# Reading the interface of a minibinder for a Roadblock/LC7 protein

The surface covered by this binder is a helical face of a Roadblock/LC7 domain protein from Teredinibacter turnerae. It is lined with alanine, serine, methionine and isoleucine, and bordered by acidic side chains and a loop carrying a phenylalanine. The 85-residue minibinder lays its second and third helices across it.

Target sequence: MKKIASDLIPIVEEHCKQLLQETSGVFTVVLATADGFDIASASIRGTDPAKIAAMSSSMMSICAAAADETHLGSTNGMTITSDKGLLYSTYIEINGLNYILCVIADSSVIQAQVIYRCNDLSKRLKFL

Starting binder: SEAERVFEGFEELIRELREYAEQNPAFARILLRVAEKEFERSRRKYRERRRENDEEGEERVVRNARYHLEFLESVFEAFLEALRR

All structures and binding effects here are computed, not measured.

## 1. Position 39

The change p.Phe39Leu replaces a helix 2 residue that has no steady target contact. The prediction places it level with the starting design, which is retained. Leucine also stays off the target, which probably explains the tie, although binder Ile30 loses contact with target Ala66.

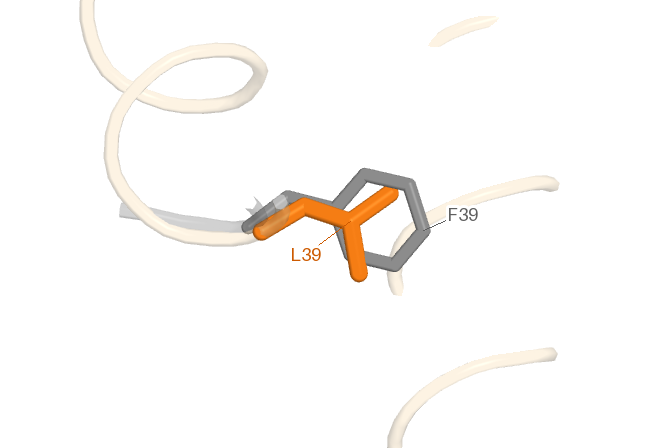
The site of p.Phe39Leu has no target residue close enough to draw; close-ups show old side chains in gray, new ones in orange and target residues in blue. Only one of the repeated predictions is pictured each time, with dashes for its possible hydrogen bonds; the description keeps to bonds found in a majority of the models.

## 2. Positions 60 and 61

In p.Arg60Ile + p.Val61Leu, both original helix 3 residues rest against target Phe37, and Arg60 also forms a salt bridge and a backbone hydrogen bond with target Asp38. Per the model, binding moves neither up nor down. Both replacements still meet Phe37, so the lost Asp38 bonds appear dispensable.

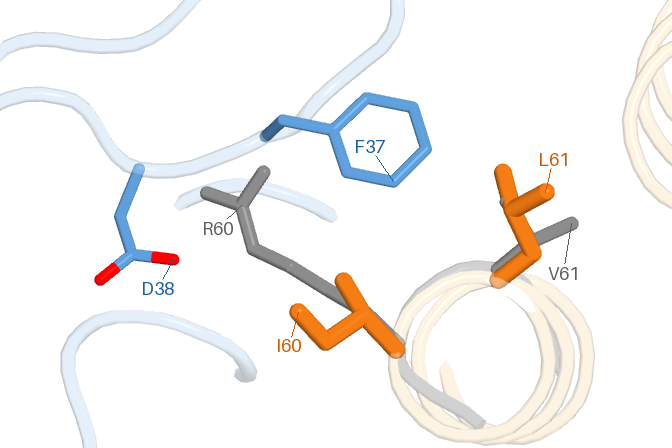
The changes p.Arg60Ile + p.Val61Leu are shown with target Phe37 and Asp38.

## 3. Positions 31 and 34

The variant p.Leu31Asn + p.Val34Arg alters two helix 2 residues that lie against target Ile62, with Val34 also reaching target Ser61. The predicted effect is weaker binding. Arg34 keeps those contacts and hydrogen-bonds to Ser61, but Asn31 only grazes Ile62, and binder Arg33 loses its salt bridge to target Asp68. Polar groups probably suit this greasy patch poorly.

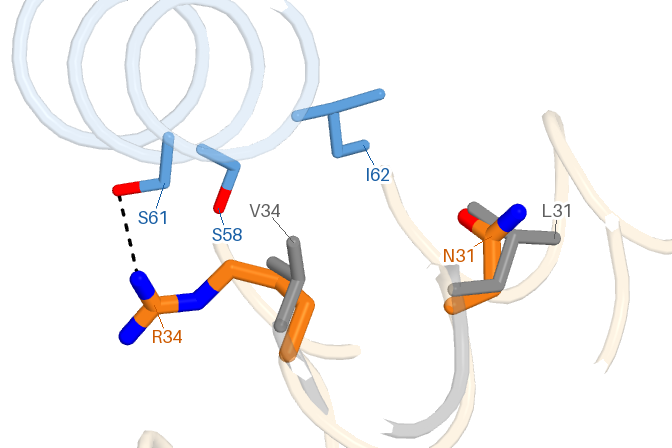
The changes p.Leu31Asn + p.Val34Arg are shown with target Ser58, Ser61 and Ile62.

## 4. Positions 33, 38 and 63

Next comes p.Arg33Tyr + p.Glu38Arg + p.Arg63Ser. In helix 2, Arg33 touches target Ala65 and pairs with Asp68, while Glu38 skims target Ser57, Ser58 and Ser61; in helix 3, Arg63 brushes target Ala50. For predicted binding, this is neither a gain nor a loss. Tyr33 and Ser63 make no steady contact, but Arg38 bonds to target Asp35 and Ser57, so gains and losses may cancel.

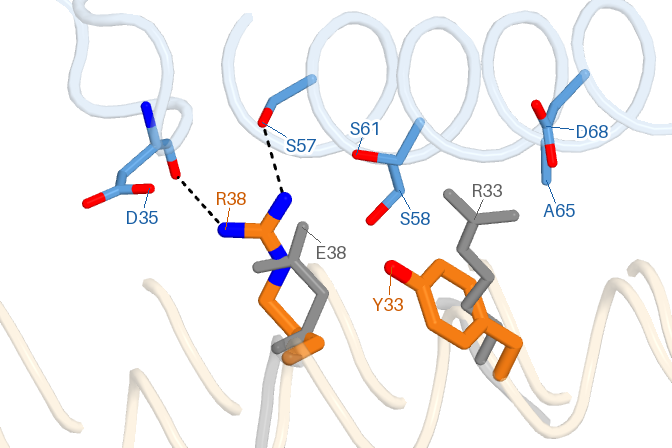
The changes p.Arg33Tyr + p.Glu38Arg are shown with target Asp35, Ser57, Ser58, Ser61, Ala65 and Asp68.

## 5. Positions 33 and 60

With p.Arg33Glu + p.Arg60Lys, the arginines paired with target Asp68 and Asp38 are both replaced. Computed binding stays about the same. Glu33 has only a glancing contact with target Ala65, as Lys60 does with target Phe37. Both salt bridges are gone, suggesting that they contribute little, as is common when water competes for the charges.

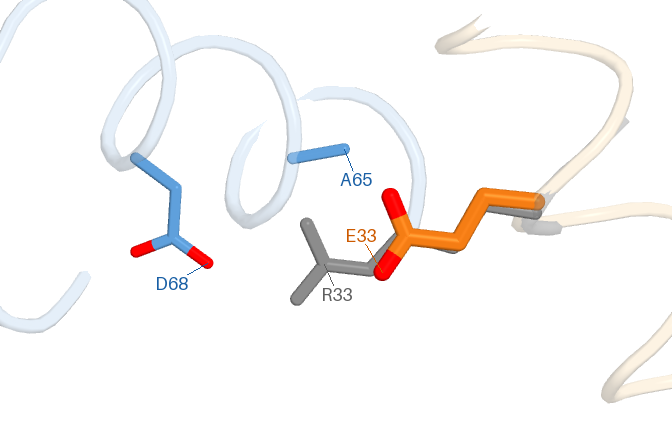
The change p.Arg33Glu is shown with target Ala65 and Asp68.

## 6. Positions 41 and 60

The variant p.Arg41Val + p.Arg60His removes a helix 2 arginine that leans on target Asp35, along with the one bound to target Phe37 and Asp38. The prediction puts it below the best design so far. Val41 still meets Asp35, while His60 scarcely reaches Asp38. Losing two positive charges beside an acidic loop may matter, but the contacts offer no clear explanation.

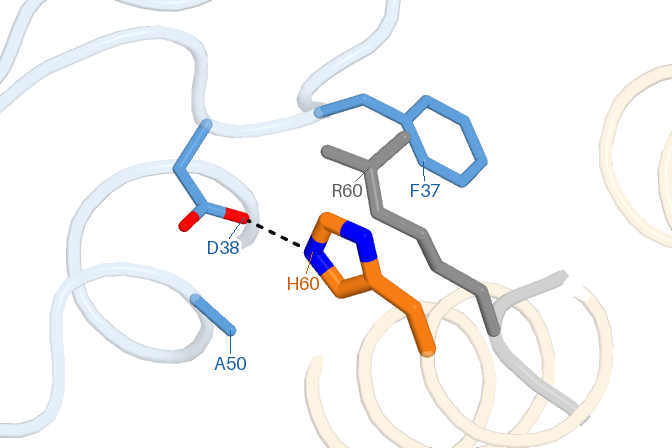
The change p.Arg60His is shown with target Phe37, Asp38 and Ala50.

## 7. Positions 64 and 71

In p.Asn64Ile + p.Phe71Met, both sites lie in helix 3. Asn64 hydrogen-bonds to the backbone of target Gly36 and touches Phe37, while Phe71 covers target Met55, Ser58 and Met59. Per the model, binding declines. Ile64 contacts target Phe37 and Ala50 but cannot supply the hydrogen bond, and Met71 misses Met55. Either loss could be responsible.

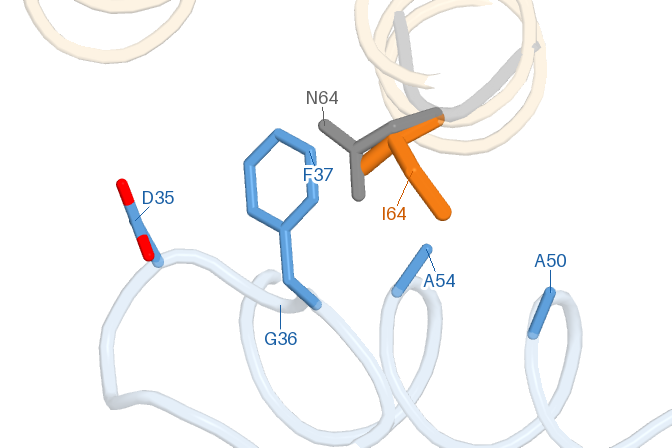
The change p.Asn64Ile is shown with target Asp35, Gly36, Phe37, Ala50 and Ala54.

## 8. Position 60

On its own, p.Arg60Leu tests the arginine that engages target Phe37 and Asp38. Binding is expected to be neither stronger nor weaker. Leucine only brushes Phe37 and gives up Asp38, direct evidence that the model can do without these bonds.

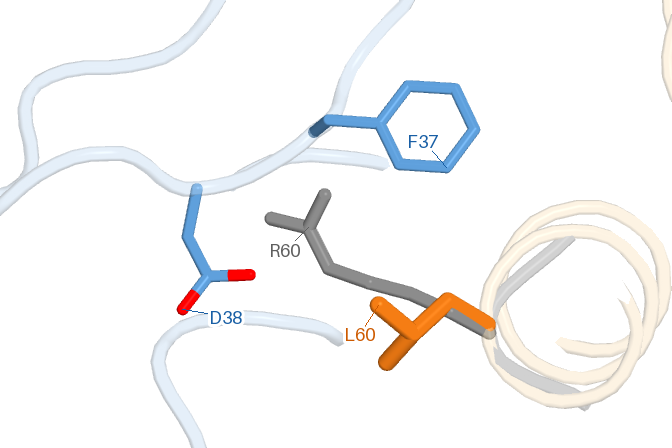
The change p.Arg60Leu is shown with target Phe37 and Asp38.

## 9. Position 60

The change p.Arg60Pro replaces the same partner of target Phe37 and Asp38 with a residue that often strains helices. In predicted binding, it is neither an advance nor a setback. Proline makes only faint contact with Phe37, so this position seems permissive, though that does not establish that the fold stays equally stable.

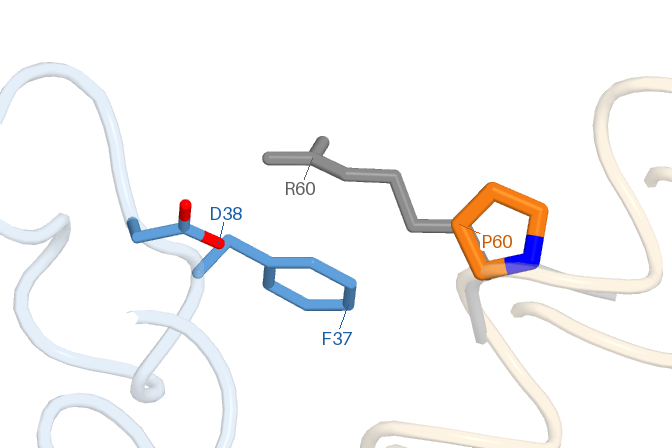
The change p.Arg60Pro is shown with target Phe37 and Asp38.

## 10. Positions 41 and 71

The variant p.Arg41Ile + p.Phe71Leu alters the arginine against target Asp35 and the ring over target Met55, Ser58 and Met59. Computed binding holds roughly steady. Ile41 has no steady contact, whereas Leu71 keeps all of the ring's partners. Nonpolar coverage may therefore matter more here than aromaticity.

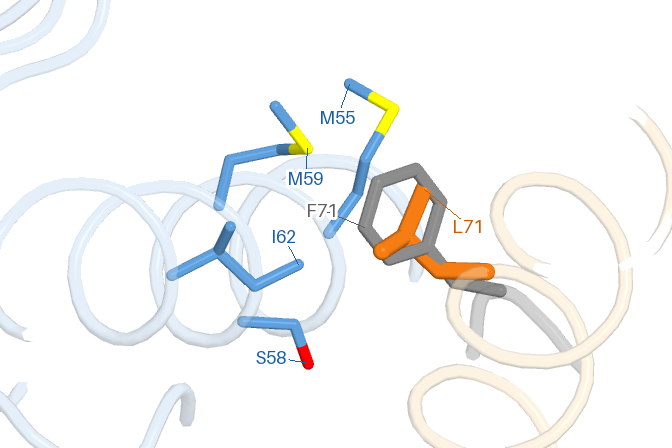
The change p.Phe71Leu is shown with target Met55, Ser58, Met59 and Ile62.

## 11. Positions 29, 31 and 64

In p.Arg29Gln + p.Leu31Ala + p.Asn64Asp, the original residues supply a salt bridge from helix 2 to target Glu69, packing against target Ile62, and contacts with target Gly36 and Phe37. The prediction falls far below the best design so far. The model cannot place this binder reliably, so new contacts are unknown. Lost charge pairing, reduced nonpolar bulk and a new acid beside an acidic loop could all contribute.

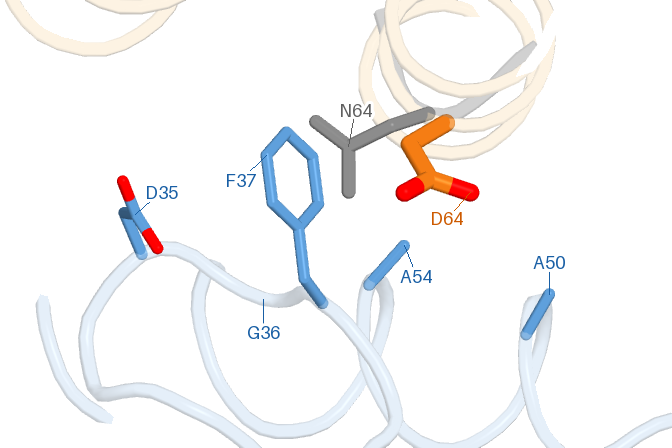
The change p.Asn64Asp is shown with target Asp35, Gly36, Phe37, Ala50 and Ala54.

## 12. Positions 24 and 38

The variant p.Asn24Gly + p.Glu38Ile changes a loop residue with no steady target contact and the glutamate skimming target Ser57, Ser58 and Ser61. Per the model, binding rises sharply, and both changes are carried forward. Ile38 settles against Ser58, as binder His68 now does too, while Gly24 stays off the target. Replacing a poorly partnered charge with a nonpolar group plausibly tightens the fit, but glycine may also help through the loop's shape.

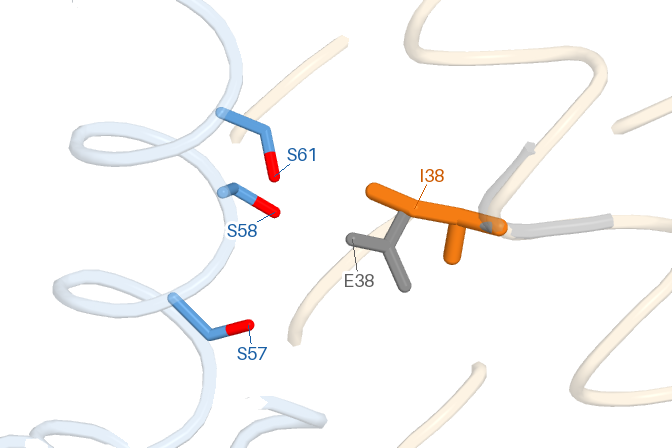
The change p.Glu38Ile is shown with target Ser57, Ser58 and Ser61.

## 13. Position 68

The change p.His68Lys replaces a helix 3 histidine that hydrogen-bonds to target Ser58 and the backbones of Asp35 and Ala54, and packs against Ala54 and Ser58. The predicted effect is stronger binding, so lysine is kept. It retains only the Asp35 backbone bond and the Ala54 packing, and binder Arg41 loses contact with Asp35. The contacts do not explain the gain, though positive charge near the acidic loop may help.

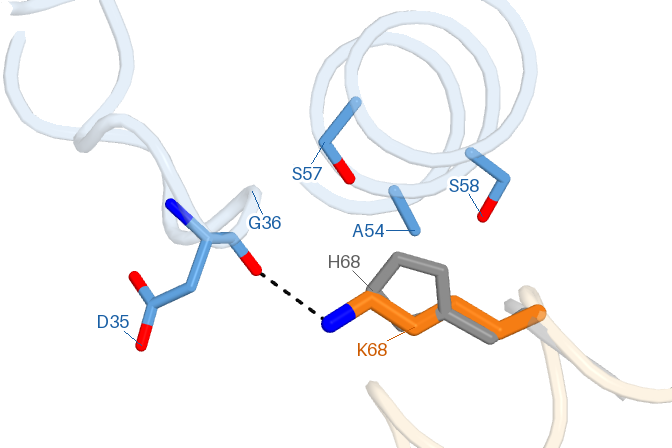
The change p.His68Lys is shown with target Asp35, Gly36, Ala54, Ser57 and Ser58.

## 14. Position 71

With p.Phe71Arg, a charged side chain replaces the ring covering target Met55, Ser58 and Met59. For predicted binding, this is a large step backward from the best design so far. Arginine still touches both methionines but loses Ser58. Since leucine is tolerated in variant 10, the likely cost is burying a charge against a nonpolar surface.

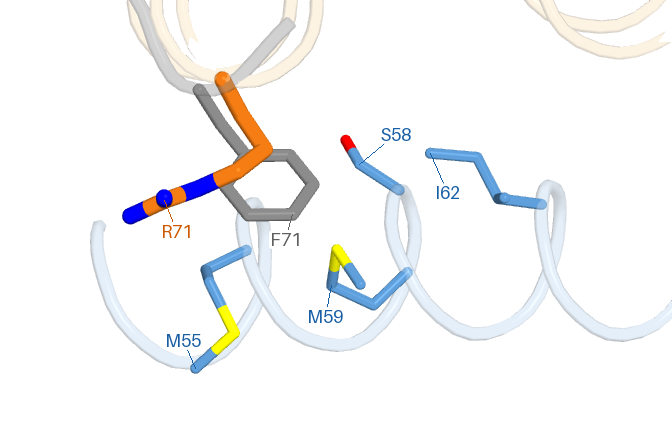
The change p.Phe71Arg is shown with target Met55, Ser58, Met59 and Ile62.

## 15. Positions 61, 63 and 75

In p.Val61Ala + p.Arg63His + p.Val75Ile, all in helix 3, only Val61 currently has a steady target partner, Phe37. Computed binding deteriorates. Ala61 hardly reaches Phe37, His63 makes no steady contact, Ile75 grazes target Ile62, and binder Arg29 loses its salt bridge to target Glu69. Thinner cover on Phe37 is one possible cause, consistent with the tolerance of the larger Leu61 in variant 2.

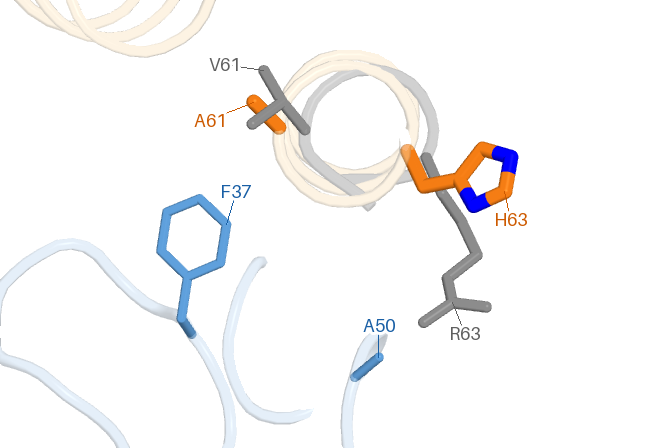
The changes p.Val61Ala + p.Arg63His are shown with target Phe37 and Ala50.

## 16. Positions 26, 45 and 56

The variant is p.Ala26Val + p.Lys45Leu + p.Glu56Pro. Ala26 in helix 2 and Glu56 in helix 3 lack steady contacts, while Lys45 in helix 2 pairs with target Asp35 and touches Phe37. The prediction places it above the best design so far, and all three changes are kept. Val26 reaches target Glu69, Leu45 lies against Phe37, and Pro56 stays off the target. Binder Arg41 takes over the Asp35 salt bridge, so the design may gain nonpolar packing without sacrificing charge pairing, though no single change can be credited.

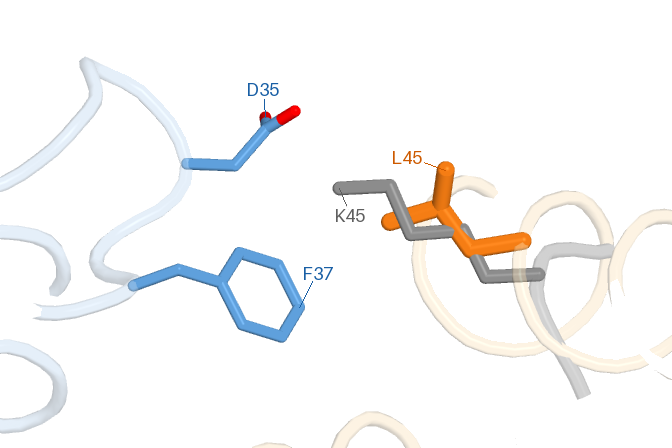
The change p.Lys45Leu is shown with target Asp35 and Phe37.

## What this target wants from a binder

The best design overall is variant 16, carrying p.Asn24Gly + p.Ala26Val + p.Glu38Ile + p.Lys45Leu + p.Glu56Pro + p.His68Lys. It is predicted to bind far better than the start, with a confidently modelled interface.

Final binder: SEAERVFEGFEELIRELREYAEQGPVFARILLRVAEKIFERSRRLYRERRRENDEPGEERVVRNARYKLEFLESVFEAFLEALRR

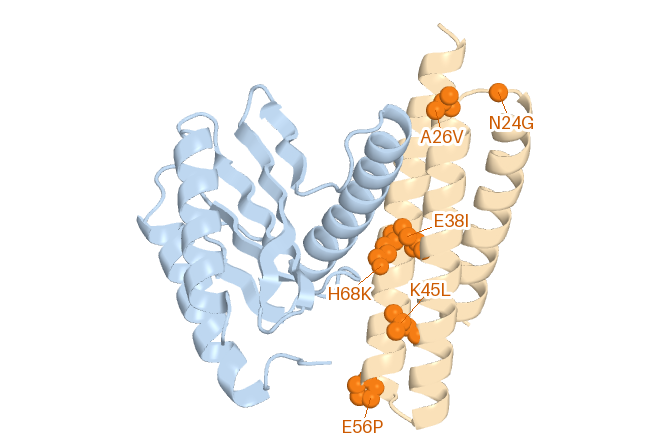
The final complex shows the target in pale blue and the binder in pale orange, with side chains that differ from the start as orange spheres.

The predictions favor nonpolar side chains over the target's helical face: binder Leu31 and Val34 against Ile62, Ile38 against Ser58, and phenylalanine or leucine at position 71 over Met55 and Met59. Binder Leu45 and Val61 similarly cover target Phe37. Binder Ile30 and Tyr67 also line the interface but are untested.

At the target's acidic loop, the predictions favor binder Lys68 and Asn64, which hydrogen-bond to the backbone of Asp35 and Gly36. Binder Arg41 and Arg29 pair with target Asp35 and Glu69, though their individual worth is uncertain, and binder positions 33, 39 and 60 appear forgiving.

The clearest thing to avoid is arginine, and probably any charge, at binder position 71. On the weaker evidence of combined changes, the predictions also discourage polar residues at 31 and 34, alanine at 31 or 61, and replacing Asn64.